The target was a NUDIX hydrolase from Actinomycetes, a member of a family best known for cleaving nucleoside diphosphate derivatives. The binder was a 63-residue minibinder. Structures and outcomes alike were computed, not measured: each binding change reflects how favorably a structure prediction model rated that variant's interface.

Target sequence: MEEFVDLVNANGEAVLRHVPRSEVRRRKNELISQGLFQPIVIVVVFDDDDRVIAQVRGTSKGDDGALEIDHVCGVVAAGEAWEEAGRREAAEEVGVELADLELIEQRVNVYQRYRSLAVARALGDPKVVNPHEVSRVFRASPEELRTMQADAASFVRGFFDDLNMALVRRHRLESALGVSMVPHGGRSA

Starting binder sequence: MERKVTEEEKKILEELKKETNSAMVAVNKLAQAMGDPDDPGIHRMDRSLGATLAAIDALLARS

Co-folded model of the target and the binder:
């Protein structure tokens, strides 16, 4: 099935609609020279115990980061808002619905992408949905993820930068509202 | 307590945002020319420009 995207300028405004993704890959250099970017979404997803829901990219990714640890992420389809894409990717990659989806940042990155970075809370238990695309799904606290990094686990570039921005956003939100985004009195699962 | 930005300040911030986005486009072109978007210098520019955009957006939110 051919997928389509709406290419955006550096301000996130759609300029060239309904472009096949194969054409975007083939024309990457031309599109960069025109200041056109493929929109993506990245969602840092937390469960009710302040653990991150992460995926291990499937073996079908080959040299494109197969077996690297990543957040929920994917390309925003033509005609799709970043919120819709974030919810769709969460369902497709880790099998959860999202609550409290909040935008952190929108900007161009260095990989010819216009990224929407968001934070959200998972509803329900995560699972592998398509093992060709996602080889494993797991929950880990930010501290456990740092330990995994120190033990040479392979993360996609930017994983911890995105996590840190999400943690800062959650802390500011908790301070402003006087509430915790994570249930108090946590229990072992 | 944060004060609201004036219409003049908003215009300056919007222009600065456009200029910052243009710099990010140029970083993409440089990464392409170098053939290495993972170069540490490229990533330093990305993080700096990203932080600048975040600061601009935070100030614009006061309008």

In the starting model, two binder helices and the loop between them lay against the target. On helix 1, N21 met the target's A10 and N11, M24 lay over V108 and N109, V25 sat against F37, and N28 packed on F37 and V110 while its side chain hydrogen-bonded to the backbone of N109 and Q112. Further along, K29 met S33, and Q32 met N29 and I32. In the loop, P37 packed on the target's Y111, and D38 hydrogen-bonded to Y111 and formed a salt bridge with R157. On helix 2, H43 also contacted Y111 and R157, I42 lay on V110, D46 paired with R107 and touched V110, and L53 packed on R107. This design was the first parent sequence.

### Candidate 1: M24F

M24F replaced a flexible helix 1 side chain that packed on the target's V108 and N109 with an aromatic ring. The mutation is predicted to hurt binding badly, and the parent sequence was kept. The model no longer placed the complex with confidence, so no new contacts can be read. A rigid ring was possibly a poor fit where a flexible chain had lain.

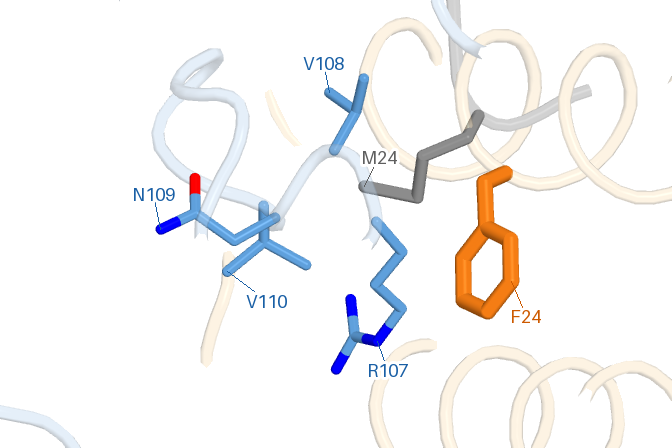
M24F, with the old side chain in gray, the new one in orange and target residues R107, V108, N109 and V110 in blue. Dashes in these pictures mark polar contacts in a single prediction; the text follows the consensus of the predictions, so the two can differ.

### Candidate 2: Q32I

Q32, near the end of helix 1, packed on the target's N29 and I32. Q32I put a branched, nonpolar side chain there. It appears to impair predicted binding, and the parent sequence stood. I32 of the binder kept only the contact with the target's I32. Nearby, N21 gained a hydrogen bond to the backbone of A10 and N28 one to Q112, but N28 lost its packing on F37 and V110, and K29 left S33. The new polar contacts probably did not make up for the lost packing.

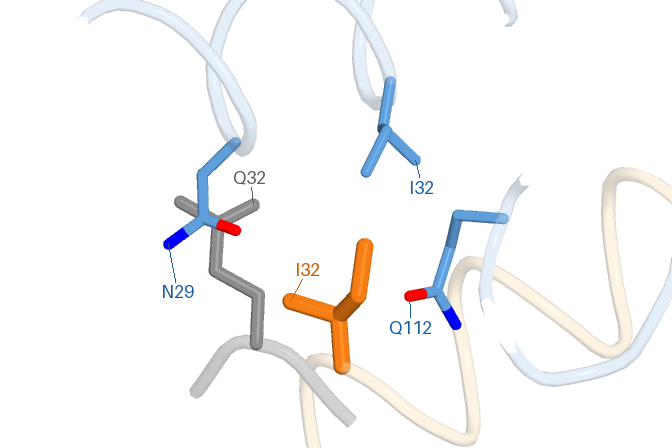
Q32I beside target residues N29, I32 and Q112.

### Candidate 3: M24Y

M24Y returned to the methionine over the target's V108 and N109, this time installing a ring that carries a hydroxyl. With this swap, the binder ended up much weaker by prediction, and the parent sequence was unchanged. Again the model settled on no reliable placement, leaving no contacts to interpret. The bulk and rigidity of an aromatic ring may be the difficulty, with the added polar group offering no evident remedy.

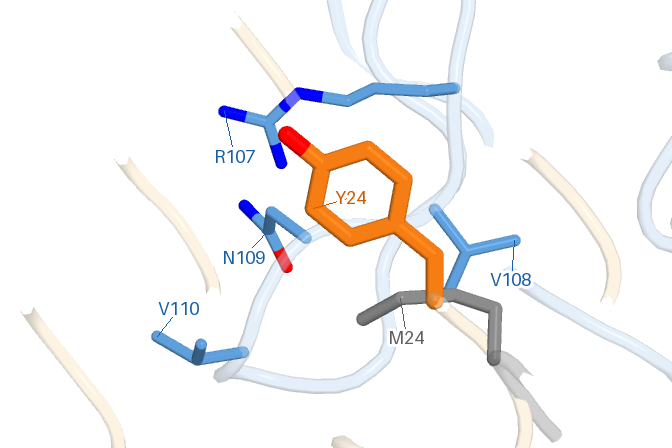
M24Y beside target residues R107, V108, N109 and V110.

### Candidate 4: V25L

V25, on helix 1, packed on the target's F37. V25L lengthened this nonpolar side chain slightly. Against the parent sequence, the mutation likely loses heavily on modelled binding, and it was not carried forward. L25 itself touched more of the target, reaching A10, F37 and V108. Its neighbors fared differently: M24 moved from V108 and N109 to R107, and N28 lost F37. The larger side chain probably crowded the residues beside it.

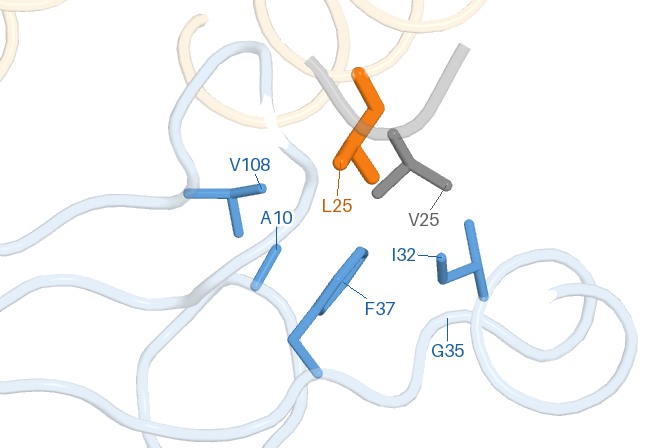
V25L beside target residues A10, I32, G35, F37 and V108.

### Candidate 5: Q32R

Q32R placed a long, positively charged side chain where glutamine had packed on the target's N29 and I32. After the mutation, the binder is expected to bind more loosely, and the parent sequence remained in place. R32 kept N29 but not I32. N28 gained Q112 but lost F37, K29 lost S33, and H43 lost its hydrogen bond to Y111, while P37 gained V110 and R47 gained D161. A charged group was probably less suited than a neutral one to packing against I32.

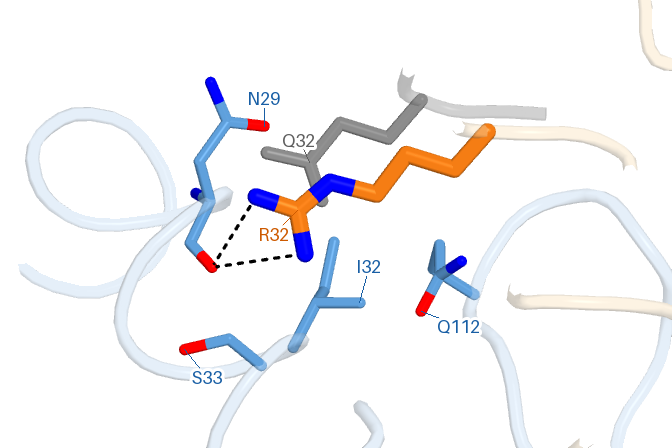
Q32R beside target residues N29, I32, S33 and Q112.

### Candidate 6: N21H

N21, on helix 1, packed on the target's A10 and hydrogen-bonded to N11. N21H exchanged its small amide for a larger, still polar ring. The mutation is predicted to hurt binding severely, so the parent sequence was retained. No trustworthy arrangement of the complex emerged, and the fate of the N11 hydrogen bond is unknown. The ring's extra size is one plausible cause.

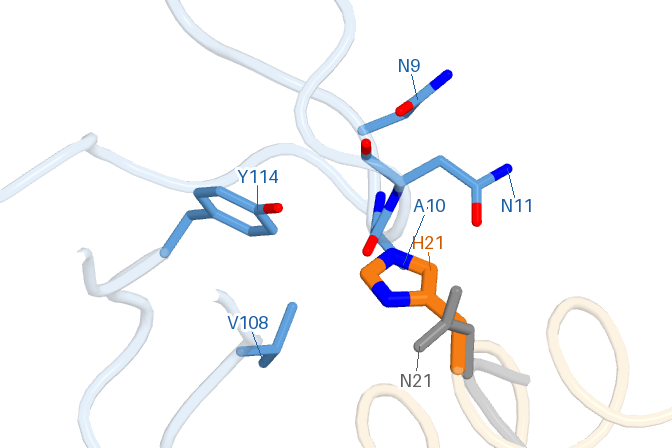
N21H, laid onto the earlier design's pose, beside target residues N9, A10, N11, V108 and Y114.

### Candidate 7: K29M

K29, on helix 1, packed on the target's S33. K29M removed the positive charge but kept a long, flexible chain. It appears to have no real effect on predicted binding, and the parent sequence was kept. M29 gave up S33 and made only marginal contact with I32. The lysine's charge therefore seems to have contributed little here.

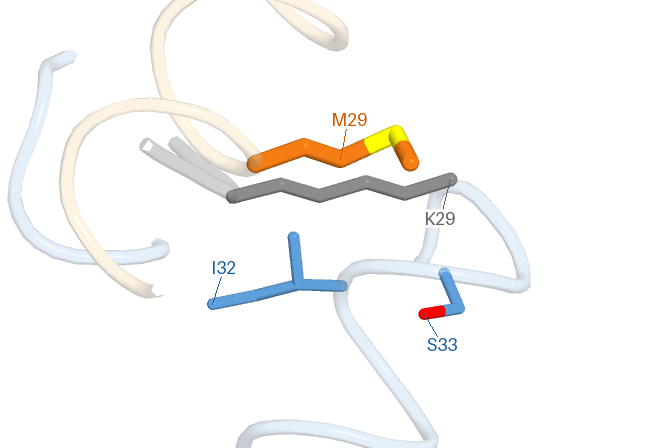
K29M beside target residues I32 and S33.

### Candidate 8: R47K

R47, on helix 2, came only marginally close to the target's D161. R47K preserved the positive charge on a different side chain. With it swapped in, the binder became far weaker in the model's estimate, and the parent sequence did not change. The predicted complex was too uncertain to yield contacts. So slight a starting contact does not explain so large a loss, and the cause remains open.

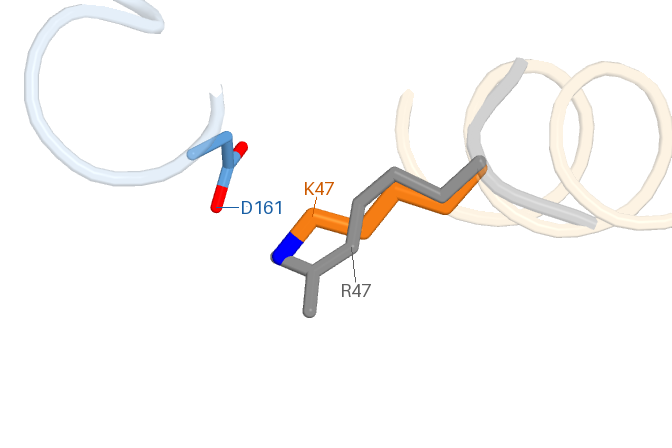
R47K, laid onto the earlier design's pose, beside target residue D161.

### Candidate 9: M24E

M24E put a negatively charged side chain at the helix 1 position that had packed on the target's V108 and N109. Against the parent sequence, it likely loses by a wide margin on computed binding, and it was set aside. The model could not dock this variant confidently. An acid is a poor substitute for methionine against a nonpolar residue such as V108, which may account for the drop.

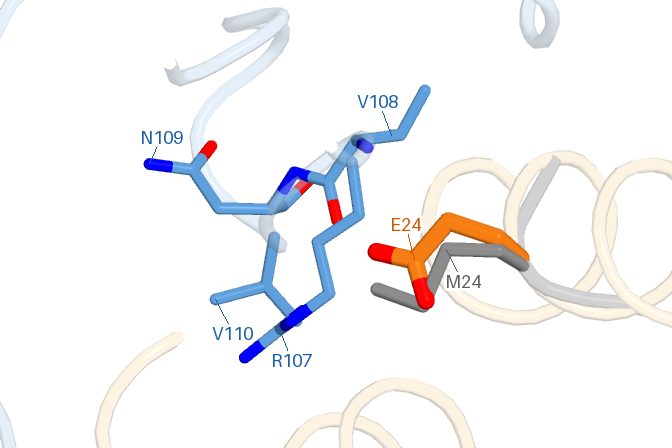
M24E, laid onto the earlier design's pose, beside target residues R107, V108, N109 and V110.

### Candidate 10: Q32M

Q32M replaced the glutamine that packed on the target's N29 and I32 with a nonpolar side chain of similar length. After this mutation, the binder is predicted to bind less tightly, and the parent sequence stayed. M32 kept both contacts, so the loss did not show at the position itself. N28, however, gained Q112 while losing F37 and V110, and D38 no longer packed on Y111. The disturbed neighbors are the likelier explanation; N28 had also lost F37 with isoleucine or arginine at position 32.

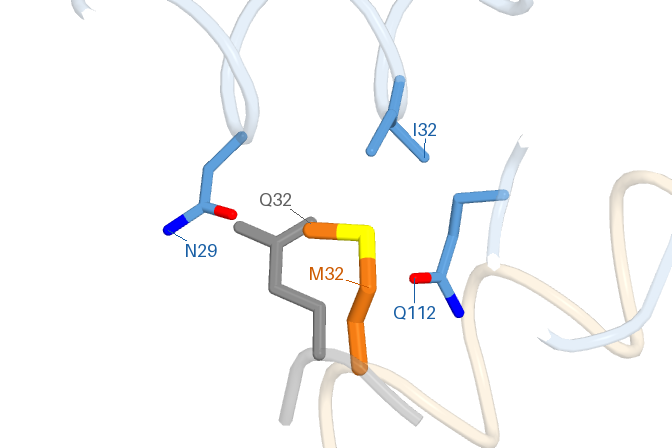
Q32M beside target residues N29, I32 and Q112.

### Candidate 11: K29Q

K29Q exchanged the lysine that packed on the target's S33 for a shorter, neutral, polar side chain. The mutation is not expected to change binding to the target, and the parent sequence was left as it was. Q29 packed on I32 instead of S33. As with methionine here, one modest contact seems to have replaced another at little cost.

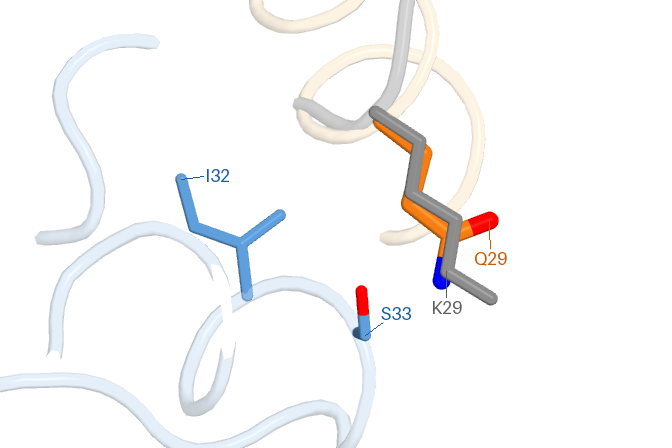
K29Q beside target residues I32 and S33.

### Candidate 12: G50A

G50, on helix 2, only grazed the target's E105 and R107. G50A added a single methyl group. It appears to impair predicted binding strongly, and the parent sequence was retained. A50 packed on R107, but M24 shifted from N109 toward R107, and N28 lost F37. N28 also exchanged its side chain's hydrogen bond to the backbone of Q112 for one from its own backbone to Q112. Even a methyl group may be too much bulk at this spot.

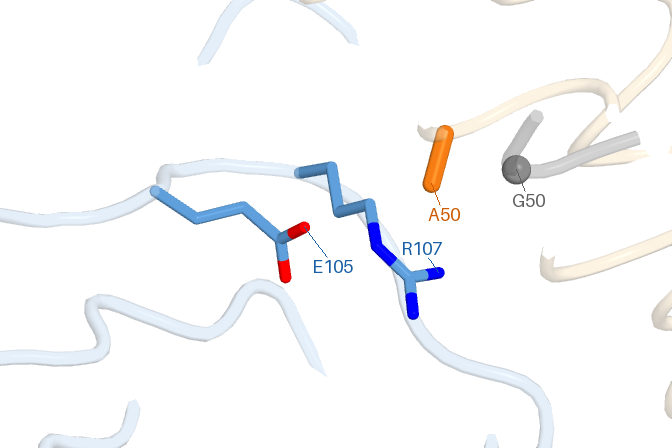
G50A beside target residues E105 and R107.

### Candidate 13: V25F

V25F replaced the compact valine that packed on the target's F37 with a large aromatic side chain. With this swap, the binder ended up much weaker by prediction, and the parent sequence persisted. The model found no dependable pose, so any contact between the two rings cannot be judged. Excess size is a reasonable suspicion, since the smaller step to leucine had also been costly.

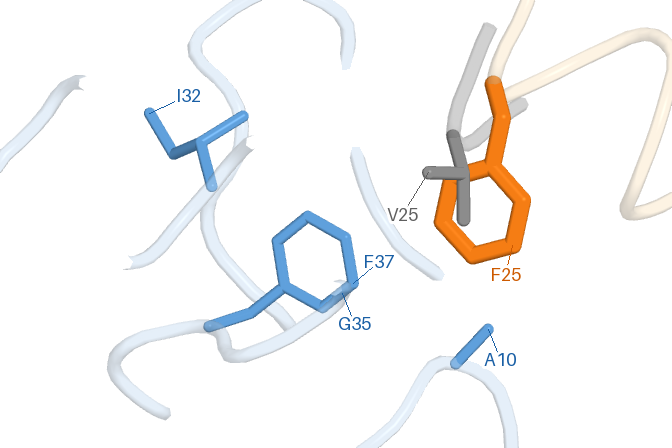
V25F beside target residues A10, I32, G35 and F37.

### Candidate 14: M24H

M24H placed a polar ring where methionine had packed on the target's V108 and N109. Against the parent sequence, it likely loses substantially on modelled binding, and it was not adopted. Confidence in the docked structure was lost here too. Histidine lacks methionine's flexible, nonpolar character, which may be what this position requires.

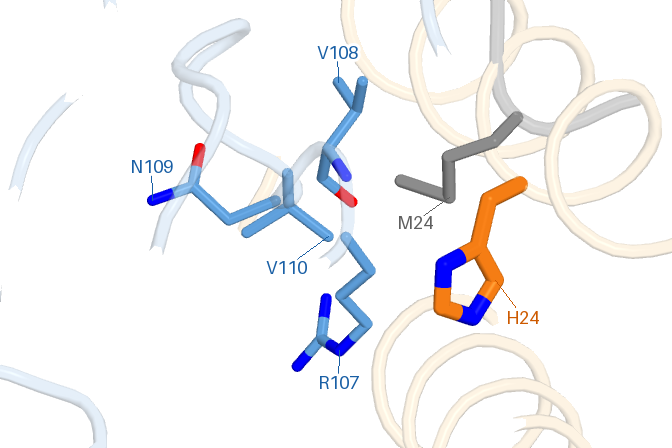
M24H beside target residues R107, V108, N109 and V110.

### Candidate 15: H43Q

H43, on helix 2, hydrogen-bonded to the target's Y111 and packed on Y111 and R157. H43Q replaced its ring with a flexible amide. After the mutation, the binder is predicted to bind more tightly, and H43Q became the new parent sequence. Q43 kept the hydrogen bond to Y111 without the ring's packing, and P37 gained contact with V110. The amide probably preserved the important polar contact, though the contacts do not fully explain the gain.

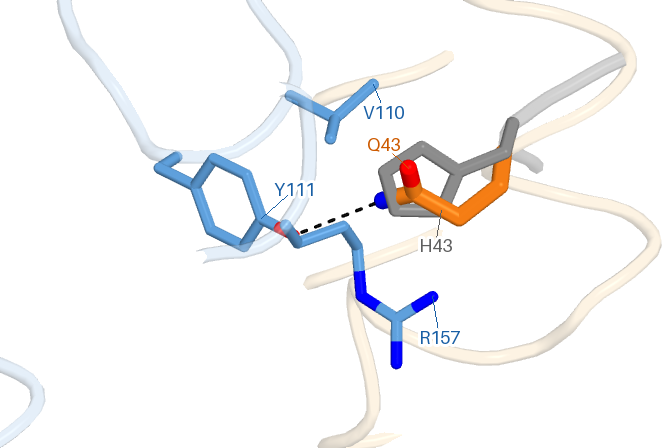
H43Q beside target residues V110, Y111 and R157.

### Candidate 16: A31V

A31V, made in the H43Q background, enlarged a small helix 1 side chain that only brushed the target's V110. The mutation is predicted to help binding, and the parent sequence became H43Q/A31V. V31 still made only marginal contact with V110, and P37 lost its packing there. The listed contacts therefore do not account for the improvement.

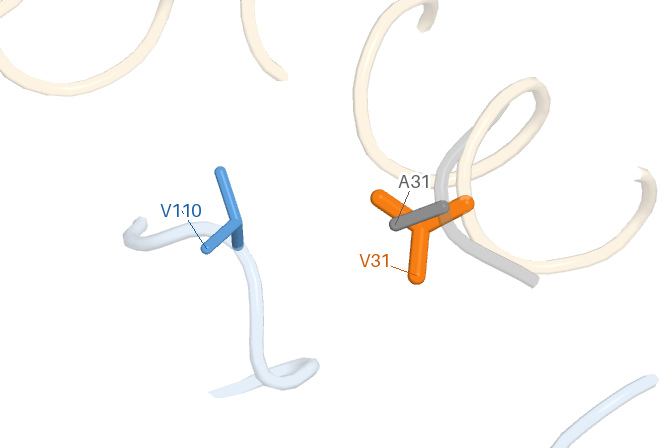
A31V beside target residue V110.

### Candidate 17: D38V

D38, in the loop, hydrogen-bonded to the target's Y111 and both packed on and formed a salt bridge with R157. D38V, made in the H43Q/A31V background, put a nonpolar side chain there. It appears to impair predicted binding severely, and the parent sequence was unchanged. V38 only skimmed Y111. N28 gained Q112 but lost V110, P37 lost Y111, and I42 lost V110. Valine can form neither the salt bridge nor the hydrogen bond, which probably explains much of the loss.

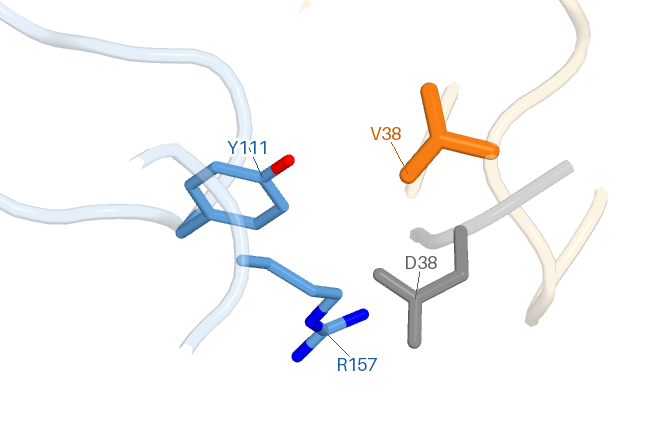
D38V beside target residues Y111 and R157.

### Final design and what the target favors

The best predicted design was H43Q/A31V, modelled as a better binder than the starting design, with a confident interface.

Final binder sequence: MERKVTEEEKKILEELKKETNSAMVAVNKLVQAMGDPDDPGIQRMDRSLGATLAAIDALLARS

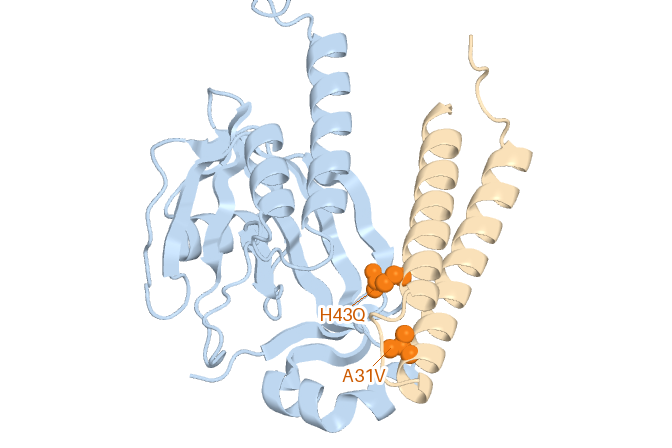
The whole final complex, with the target in pale blue, the binder in pale orange, and the side chains at positions 31 and 43 as orange spheres.

The predictions favor a nonpolar, flexible methionine at binder position 24, against the target's V108 and N109; aromatic, acidic and histidine replacements all fared far worse. Position 25 favors a compact valine against F37, since larger nonpolar side chains were costly. Position 21 favors asparagine, which reaches A10 and N11, over histidine.

At position 38, an acid suits the target's R157 and Y111, and a nonpolar replacement is best avoided. Position 43 favors glutamine over histidine, with the hydrogen bond to Y111 retained. Glutamine was also the best choice tested at position 32, where nonpolar and positively charged substitutes each cost binding and disturbed N28. Position 29 is tolerant: lysine, methionine and glutamine were predicted to perform about equally.

Valine was favored over alanine at position 31, glycine over alanine at 50, and arginine over lysine at 47, although the contacts leave the first and last of these unexplained. N28, P37, I42, D46 and L53 also contact the target in the final model, but they were never varied, so their individual importance remains untested.